Researcher: The target is the sigma subunit of glutamate mutase from Fusobacterium nucleatum subsp. nucleatum: MAKKKIVIGVIGSDCHTVGNKIIHNKLEESGFDVVNIGALSPQIDFINAALETNSDAIIVSSIYGYGELDCQGIREKCNEYGLKDILLYIGGNIGSSNEKWENTEKRFKEMGFDRIYKPGTPIEETIIDLKKDFKI

The starting design is a 90-residue minibinder: SLSWRERLAQRRAPKRAGRTGVEDIERDVNEFIDYLRKHGTENTNFWGFPLTDAQVDEVIAFIQAELSSLKAAGDLEGMMDAADLFLDDF

This is the structural model for those sequences.
Amino acid sequence: MAKKKIVIGVIGSDCHTVGNKIIHNKLEESGFDVVNIGALSPQIDFINAALETNSDAIIVSSIYGYGELDCQGIREKCNEYGLKDILLYIGGNIGSSNEKWENTEKRFKEMGFDRIYKPGTPIEETIIDLKKDFKI
Amino acid sequence: SLSWRERLAQRRAPKRAGRTGVEDIERDVNEFIDYLRKHGTENTNFWGFPLTDAQVDEVIAFIQAELSSLKAAGDLEGMMDAADLFLDDF
């Protein structure tokens, strides 16, 4: 049975890589193939990696506080390059203590993310969601 | 124009050039493991929390297992690629 393939990386000017390594490890342990594009990755690198590898999902990490800005337009860019309906997740240090999480979640949904993980969500929850969305 | 692979390779090339064999790879990876043992819980985890001791241990175990497997297979290029990934931005 062919493994599902997932592009992961840290978007924008963000160099926080230890968390990226943690999700990489957990995804491989869970039976996924991982295409890790690393830190400091513009939107186009996620998209091109997904195209070139025929990946089934893109998972974006953002820790440094600018993830909402870095992700503007990402679903439209996926559509433009022929990745219509590719699974698109985000997590990390997104949102702020000054705002209800539901508002942050709504804005990322409006950007076209399928799943949005608030700070502190266990990675195992993301694994369960991937299996659910992949129907495996 | 540069592909994502070329952009990533250019970013990693200076440190990769300093690893010419198994001993260089193991030296650099062990330095990162030492960093993780001393400072790992000072890092933000995948979803915004500081890493727990258990998460640090899991990362170290994964790094050691992957490198050991590649070494046993005699896969030097695989070890170089793994080191690039493990040591990204370190």
């Amino acid at each position: 049975m062919a493994k599902k393939k997932i592009v992961i990386g840290v978007i924008g000017s963000d160099c926080h890589t230890v968390g990226n390594k943690i999700i990489h490890n957990k995804l491989e342990e869970s039976g996924f193939d991982v295409v890790n594009i690393g830190a400091l990755s513009p939107q186009i690198d996620f998209i091109n990696a997904a195209l070139e590898t025929n990946s089934d999902a893109i998972i974006v990490s953002s820790i440094y506080g600018y993830g909402e800005l870095d992700c503007q337009g990402i679903r439209e860019k996926c559509n433009e390059y022929g990745l219509k309906d590719i699974l698109l997740y985000i997590g990390g240090n997104i949102g702020s203590s000054n705002e209800k999480w539901e508002n942050t979640e709504k804005r990322f949904k409006e950007m076209g993310f399928d799943r949005i993980y608030k700070p502190g969500t266990p990675i195992e929850e993301t694994i369960i969601d991937l299996k659910k969305d992949f129907k495996i | 124009s540069l592909s994502w692979r070329e952009r990533l390779a250019q970013r990693r090339a200076p440190k990769r050039a300093g690893r010419t064999g198994v001993e260089d790879i193991e030296r650099d990876v062990n330095e990162f493991i030492d960093y993780l043992r001393k400072h790992g819980t000072e890092n933000t985890n995948f979803w915004g929390f500081p890493l727990t001791d258990a998460q640090v241990d899991e990362v170290i175990a994964f790094i050691q297992a992957e490198l050991s497997s590649l070494k046993a297979a005699g896969d030097l290029e695989g070890m170089m690629d793994a080191a690039d990934l493990f040591l990204d931005d370190f």

How does it sit?

Modeller: The structures and binding effects here are all computed predictions, not measurements. On the binder's first helix, Trp4 lies against target Val35, Ile37 and Ala49, while nearby arginines pair with target Asp45 and Glu52. A binder loop sets Phe46 against target Ile23 and Trp47 among target Ile59, Ile90 and Tyr117. The third helix passes target Ile22, Asn25 and Lys26, and the tail reaches target Thr17.

Researcher: If N43Y+N45Y+G48E were made, would you predict a stronger or weaker binder?

Modeller: Weaker. Originally, binder Asn43 rests on target Val18, while Asn45 and Gly48 only graze the surface. The mutant cannot be placed reliably, so its contacts offer no explanation. The start remains the working design.

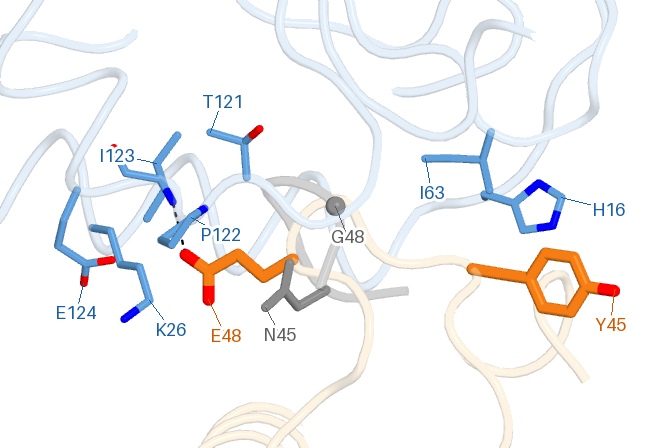
G48E and N45Y near target His16, Ile63 and Thr121, with the old binder laid onto the new pose, old side chains gray, new ones orange and target residues blue. Each close-up shows one of several predicted models, with close polar atoms joined by dashes; the discussion ignores those that don't recur across predictions.

Researcher: Say whether N45D+F62T raises predicted binding.

Modeller: It does, greatly. Binder Asp45 brushes target Gly19 and Ile63 as before, and now Thr121, while binder Thr62 keeps the contact with target Asn25. Elsewhere, binder Thr44 gains a backbone hydrogen bond to target Gly19, and binder Leu36 and Phe46 reach target Val18 and Gly9, respectively. The loop may be seating better, though neither mutation can take sole credit. Both are carried forward.

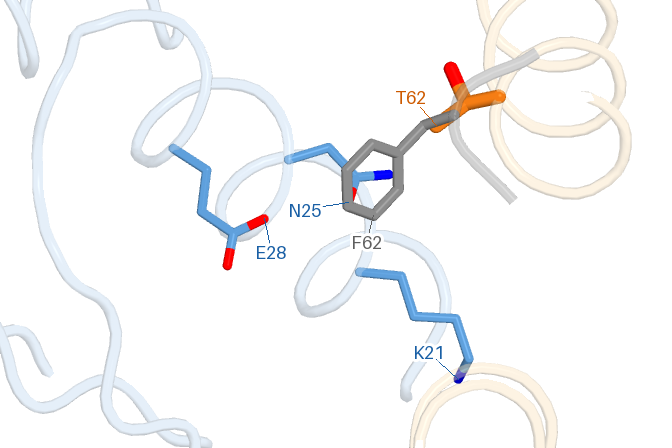
F62T beside target Lys21, Asn25 and Glu28.

Researcher: Say we engineered F49Q into the binder. Gain, loss, or no real change?

Modeller: No real change is predicted. Binder Phe49 lies on target Pro119 and Gly120; glutamine stays against Gly120 and hydrogen-bonds to its backbone. That may offset the lost ring, although other contacts shift too. Phe49 stays.

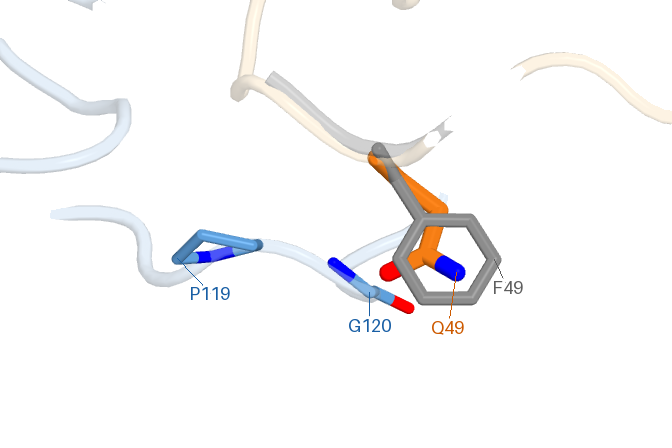
F49Q beside target Pro119 and Gly120.

Researcher: Describe the change in predicted affinity resulting from V59F.

Modeller: It rises sharply. Valine on the binder's third helix touches only target Ile22, whereas phenylalanine spans Val18, Lys21 and Ile22. The backbone of binder Asp88 also gains a hydrogen bond to target Lys21. The ring probably covers nonpolar surface beyond valine's reach, including the lysine's hydrocarbon stem. V59F joins the working design.

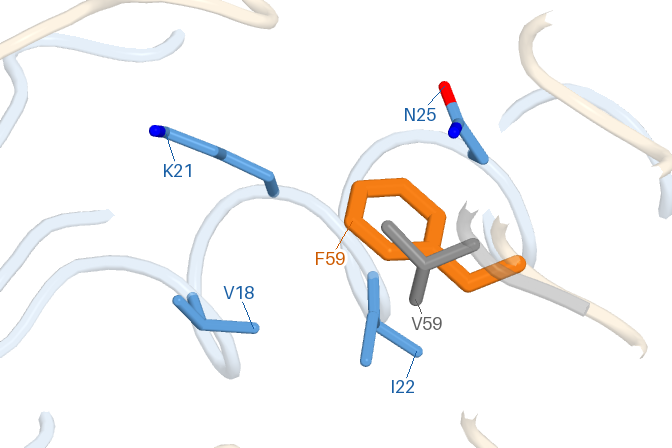
V59F with target Val18, Lys21, Ile22 and Asn25.

Researcher: Would one anticipate the F59L candidate binding less well than the working design?

Modeller: Yes, weaker binding is anticipated. Leucine keeps target Ile22 but gives up Val18 and Lys21, even though other binder residues pick up contacts there. Like valine, it is hydrophobic but seemingly too small to span the patch. Phe59 stays.

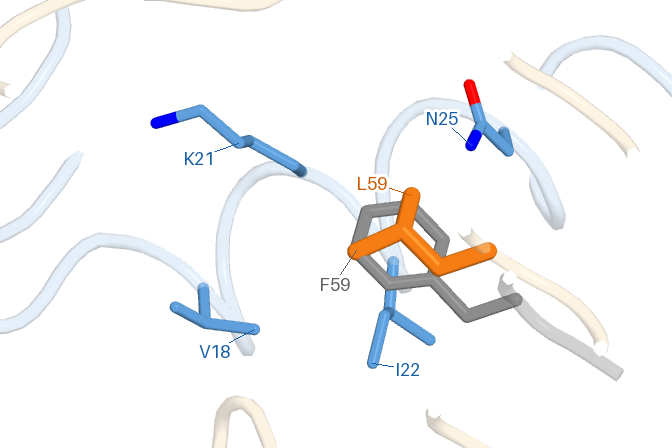
F59L with target Val18, Lys21, Ile22 and Asn25.

Researcher: With W47F+F49S, is binding tightened or loosened?

Modeller: Seemingly neither, in the prediction. Binder Phe47 keeps target Gly91, Tyr117, Thr121 and Ile123, but loses tryptophan's reach to Ile59 and Ile90 and its hydrogen bond to Thr126. Binder Ser49 trades ring packing for a hydrogen bond to the backbone of target Gly120. Neither is kept.

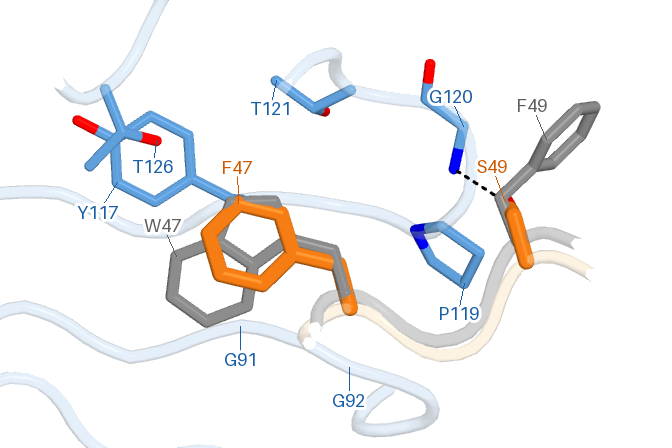
W47F and F49S with target Gly91, Tyr117, Gly120 and Thr126.

Researcher: If F86Y+D89L+F90Y were made, would you call the result stronger or weaker?

Modeller: Stronger, as modelled. Binder Tyr86 retains a backbone hydrogen bond to target Lys21 and adds a hydrogen bond to Asn25, the kind of contact a hydroxyl allows. Binder Leu89 extends from target Thr17 onto Ala39 and Leu40, nonpolar neighbours that plausibly suit it better than aspartate. Binder Tyr90 skims target Lys21, where phenylalanine had no steady contact. All three are carried forward, their shares unresolved.

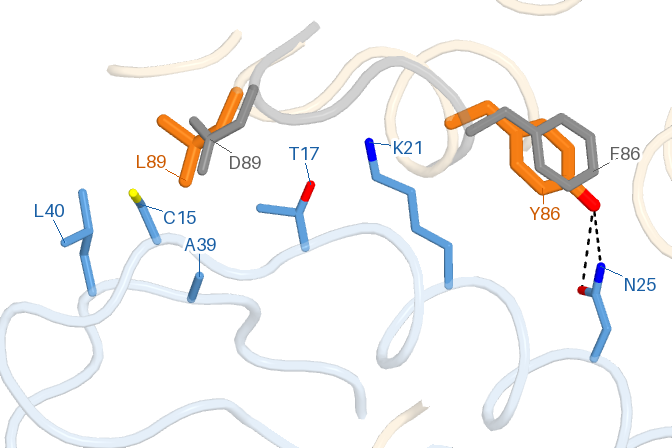
D89L and F86Y with target Thr17, Lys21, Asn25, Ala39 and Leu40.

Researcher: Does D45Q raise predicted binding?

Modeller: It doesn't; it lowers it greatly. Binder Asp45 only grazes target Gly19 and Thr121, while glutamine settles against Ile63. Meanwhile, binder Asn43 leaves target Val18, and binder Thr44 loses its backbone bond to target Gly19. I infer that the short, charged aspartate supports the loop's placement despite touching so little. It stays.

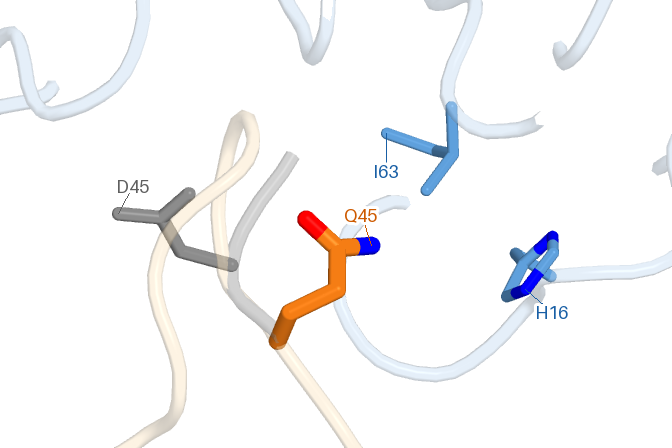
D45Q near target His16 and Ile63, with the old binder laid onto the new pose.

Researcher: Suppose we introduced E66K. Gain, loss, or no real change?

Modeller: No real change in computed binding. Glu66, on the binder's third helix, has no steady partner, while lysine forms a salt bridge with target Glu28. Such pairs often yield little when water competes for the charges, which may apply here. It is not adopted.

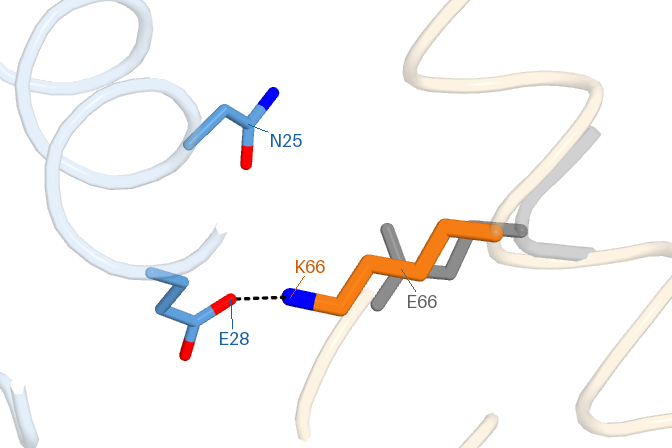
E66K beside target Asn25 and Glu28.

Researcher: How does predicted affinity respond to W47F+L85F?

Modeller: It holds steady. Binder Phe47 again keeps target Tyr117 and Ile123 while losing Ile59 and Ile90. On the fourth helix, Phe85 adds target Lys21 and Asn36 to leucine's contact with His24. The effects could be small or could cancel. The working design is unchanged.

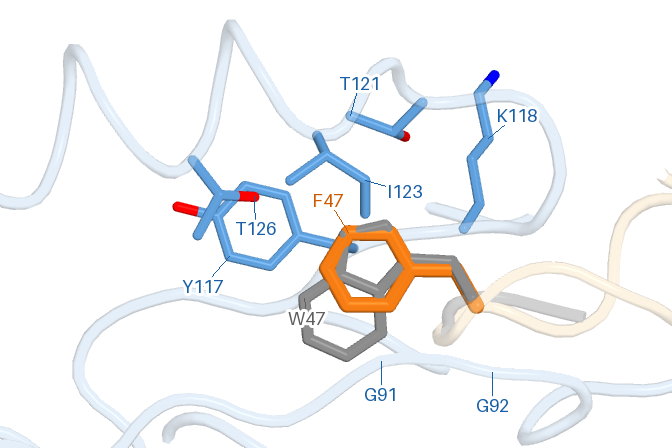
W47F with target Gly91, Tyr117, Thr121 and Ile123.

Researcher: Would one expect W47F alone to bind less well than the working design?

Modeller: No, comparable binding is expected. Phenylalanine lies against target Gly91, Tyr117, Ile123 and Thr126. A smaller aromatic ring apparently suffices, without tryptophan's hydrogen bond or its reach to target Ile59 and Ile90. With nothing gained, binder Trp47 stays.

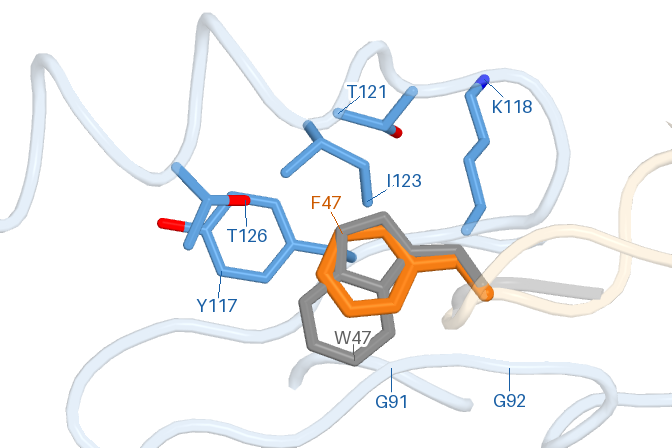
W47F with target Gly91, Tyr117, Ile123 and Thr126.

Researcher: With G48V+F49S+T62K, is modelled binding tightened or loosened?

Modeller: Much loosened, by the look of it. Binder Lys62 swaps target Asn25 for a salt bridge with Glu29. In the loop, position 48 shifts its light touch from target Ile63 and Pro119 to Gly120 and Thr121, and binder Ser49 makes no steady contact. The bond from binder Thr44 to target Gly19 disappears. Perhaps the loop needs glycine's backbone freedom, but G48V is not isolated. None is kept.

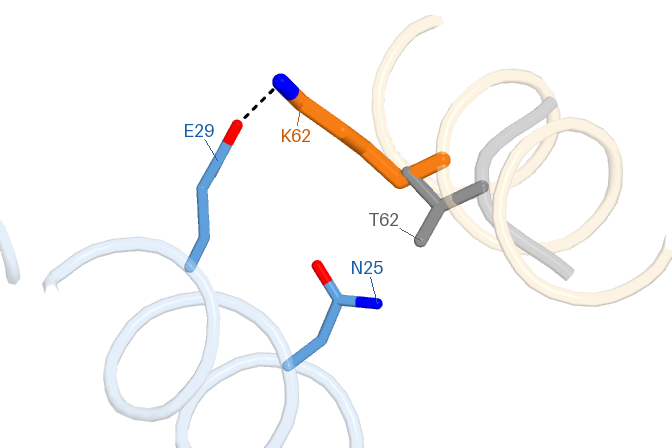
T62K beside target Asn25 and Glu29.

Researcher: Would G18Q+F49A+L89G make a stronger or weaker binder?

Modeller: Neither; the prediction is comparable to before. Binder position 18 has no steady contact either way. Binder Ala49 merely skims target Pro119 and Gly120, and binder Gly89 gives up target Ala39 and Leu40. Those larger side chains may be dispensable, or new hydrogen bonds from binder Arg7 to the backbones of target Ile37 and Ala39 may compensate. The working design stands.

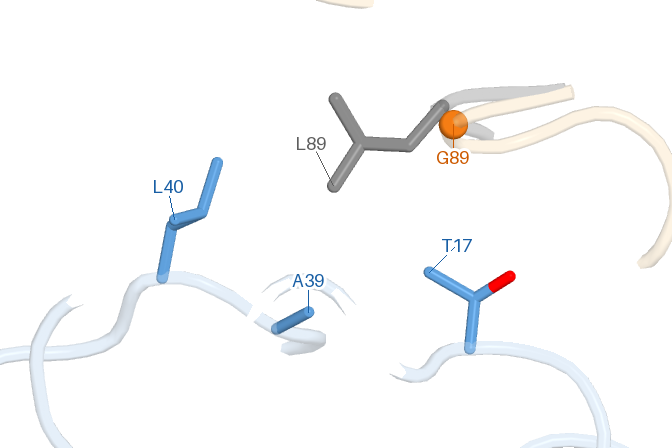
L89G with target Thr17, Ala39 and Leu40.

Researcher: Say whether W4S+T62R+L85H raises predicted binding.

Modeller: It doesn't; it lowers it. Binder Ser4 keeps target Ala49 and hydrogen-bonds with target Asp45 and Glu52, but loses tryptophan's packing on Val35, Ile37 and Asn48. Binder Arg62 adds a salt bridge to target Glu29, and binder His85 adds contact with target Lys21. Losing the broad ring is a plausible cause, though the other mutations could contribute. All are left behind.

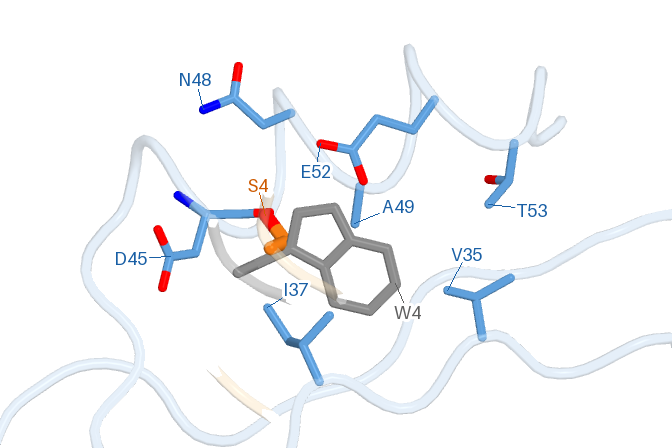
W4S with target Val35, Ile37, Asp45, Ala49 and Glu52.

Researcher: Say we engineered in T62D+E66K. Gain, loss, or no real change?

Modeller: No real change is predicted. Binder Asp62 loses threonine's contact with target Asn25 and sits near the like charge of Glu29, while binder Lys66 pairs with target Glu28. Since E66K alone also changes little, threonine itself seems not to be essential. Neither mutation is adopted.

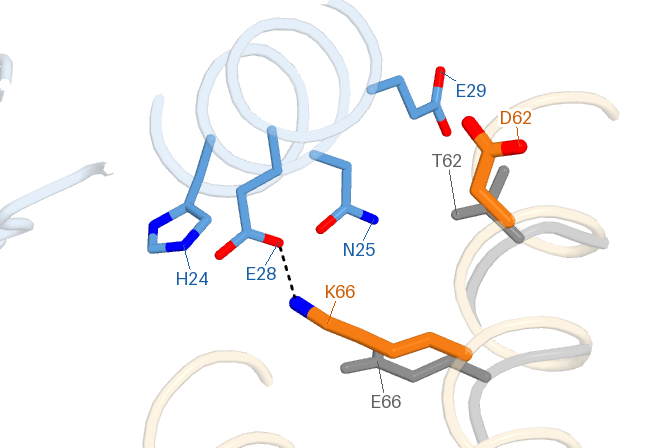
T62D and E66K with target His24, Asn25, Glu28 and Glu29.

Researcher: Describe what F46N does to predicted affinity.

Modeller: It falls. Binder Phe46 nestles among target Gly9, Gly19, Asn20, Ile23, Ile59, Val60 and Ser61. Asparagine instead makes a backbone hydrogen bond to target Gly120. Binder Thr44 loses its bond to target Gly19, and binder Trp47 loses some packing. A small polar side chain probably cannot anchor the loop in this largely nonpolar pocket. Phe46 stays.

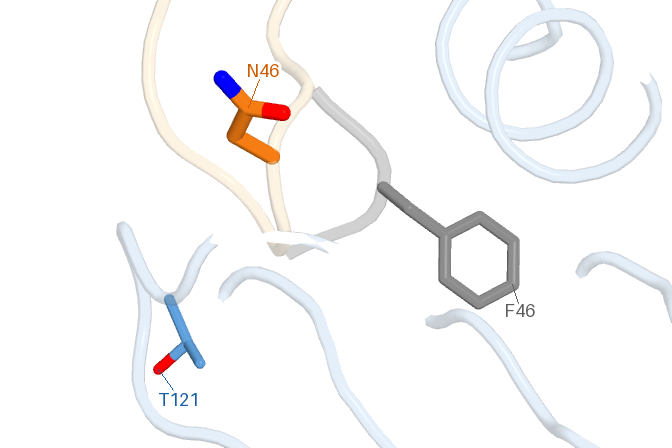
F46N near target Thr121, with the old binder laid onto the new pose.

Researcher: Which design ranks best overall?

Modeller: The one carrying N45D+V59F+F62T+F86Y+D89L+F90Y. It is predicted to bind far better than the start, with a confidently modelled interface. Its sequence is: SLSWRERLAQRRAPKRAGRTGVEDIERDVNEFIDYLRKHGTENTDFWGFPLTDAQVDEFIATIQAELSSLKAAGDLEGMMDAADLYLDLY

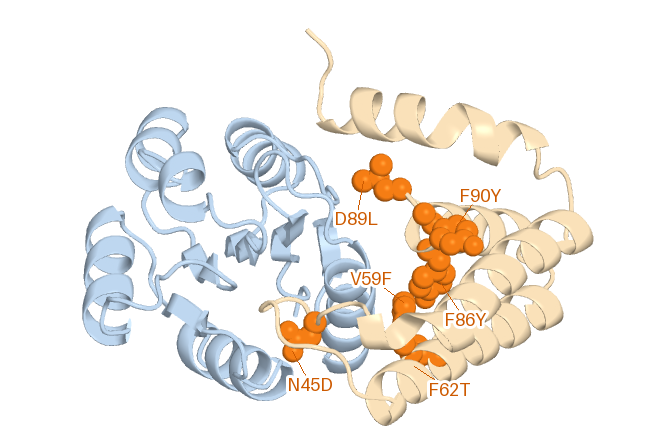
The whole final complex, with the target pale blue, the binder pale orange and side chains that differ from the start as orange spheres.

Researcher: What does this target want from a binder?

Modeller: The predictions most clearly favor binder Phe59 across target Lys21 and Ile22, binder Phe46 in the pocket by target Ile23 and Ile59, and aspartate at binder position 45, with the neighbouring Thr44 backbone bonded to target Gly19. At binder position 47, either tryptophan or phenylalanine serves.

On the less certain evidence of grouped mutations, they favor binder Trp4, Gly48 and Thr62, and Tyr86, Leu89 and Tyr90 as a set, although Leu89 may be replaceable. Binder position 49 appears tolerant.

They argue against smaller aliphatic residues at binder position 59, a small polar one at 46, glutamine at 45 and, tentatively, bulk at 48. Added salt bridges to target Glu28 or Glu29 come with no predicted gain in these candidates, so nonpolar coverage and a well-seated loop look like the better priorities.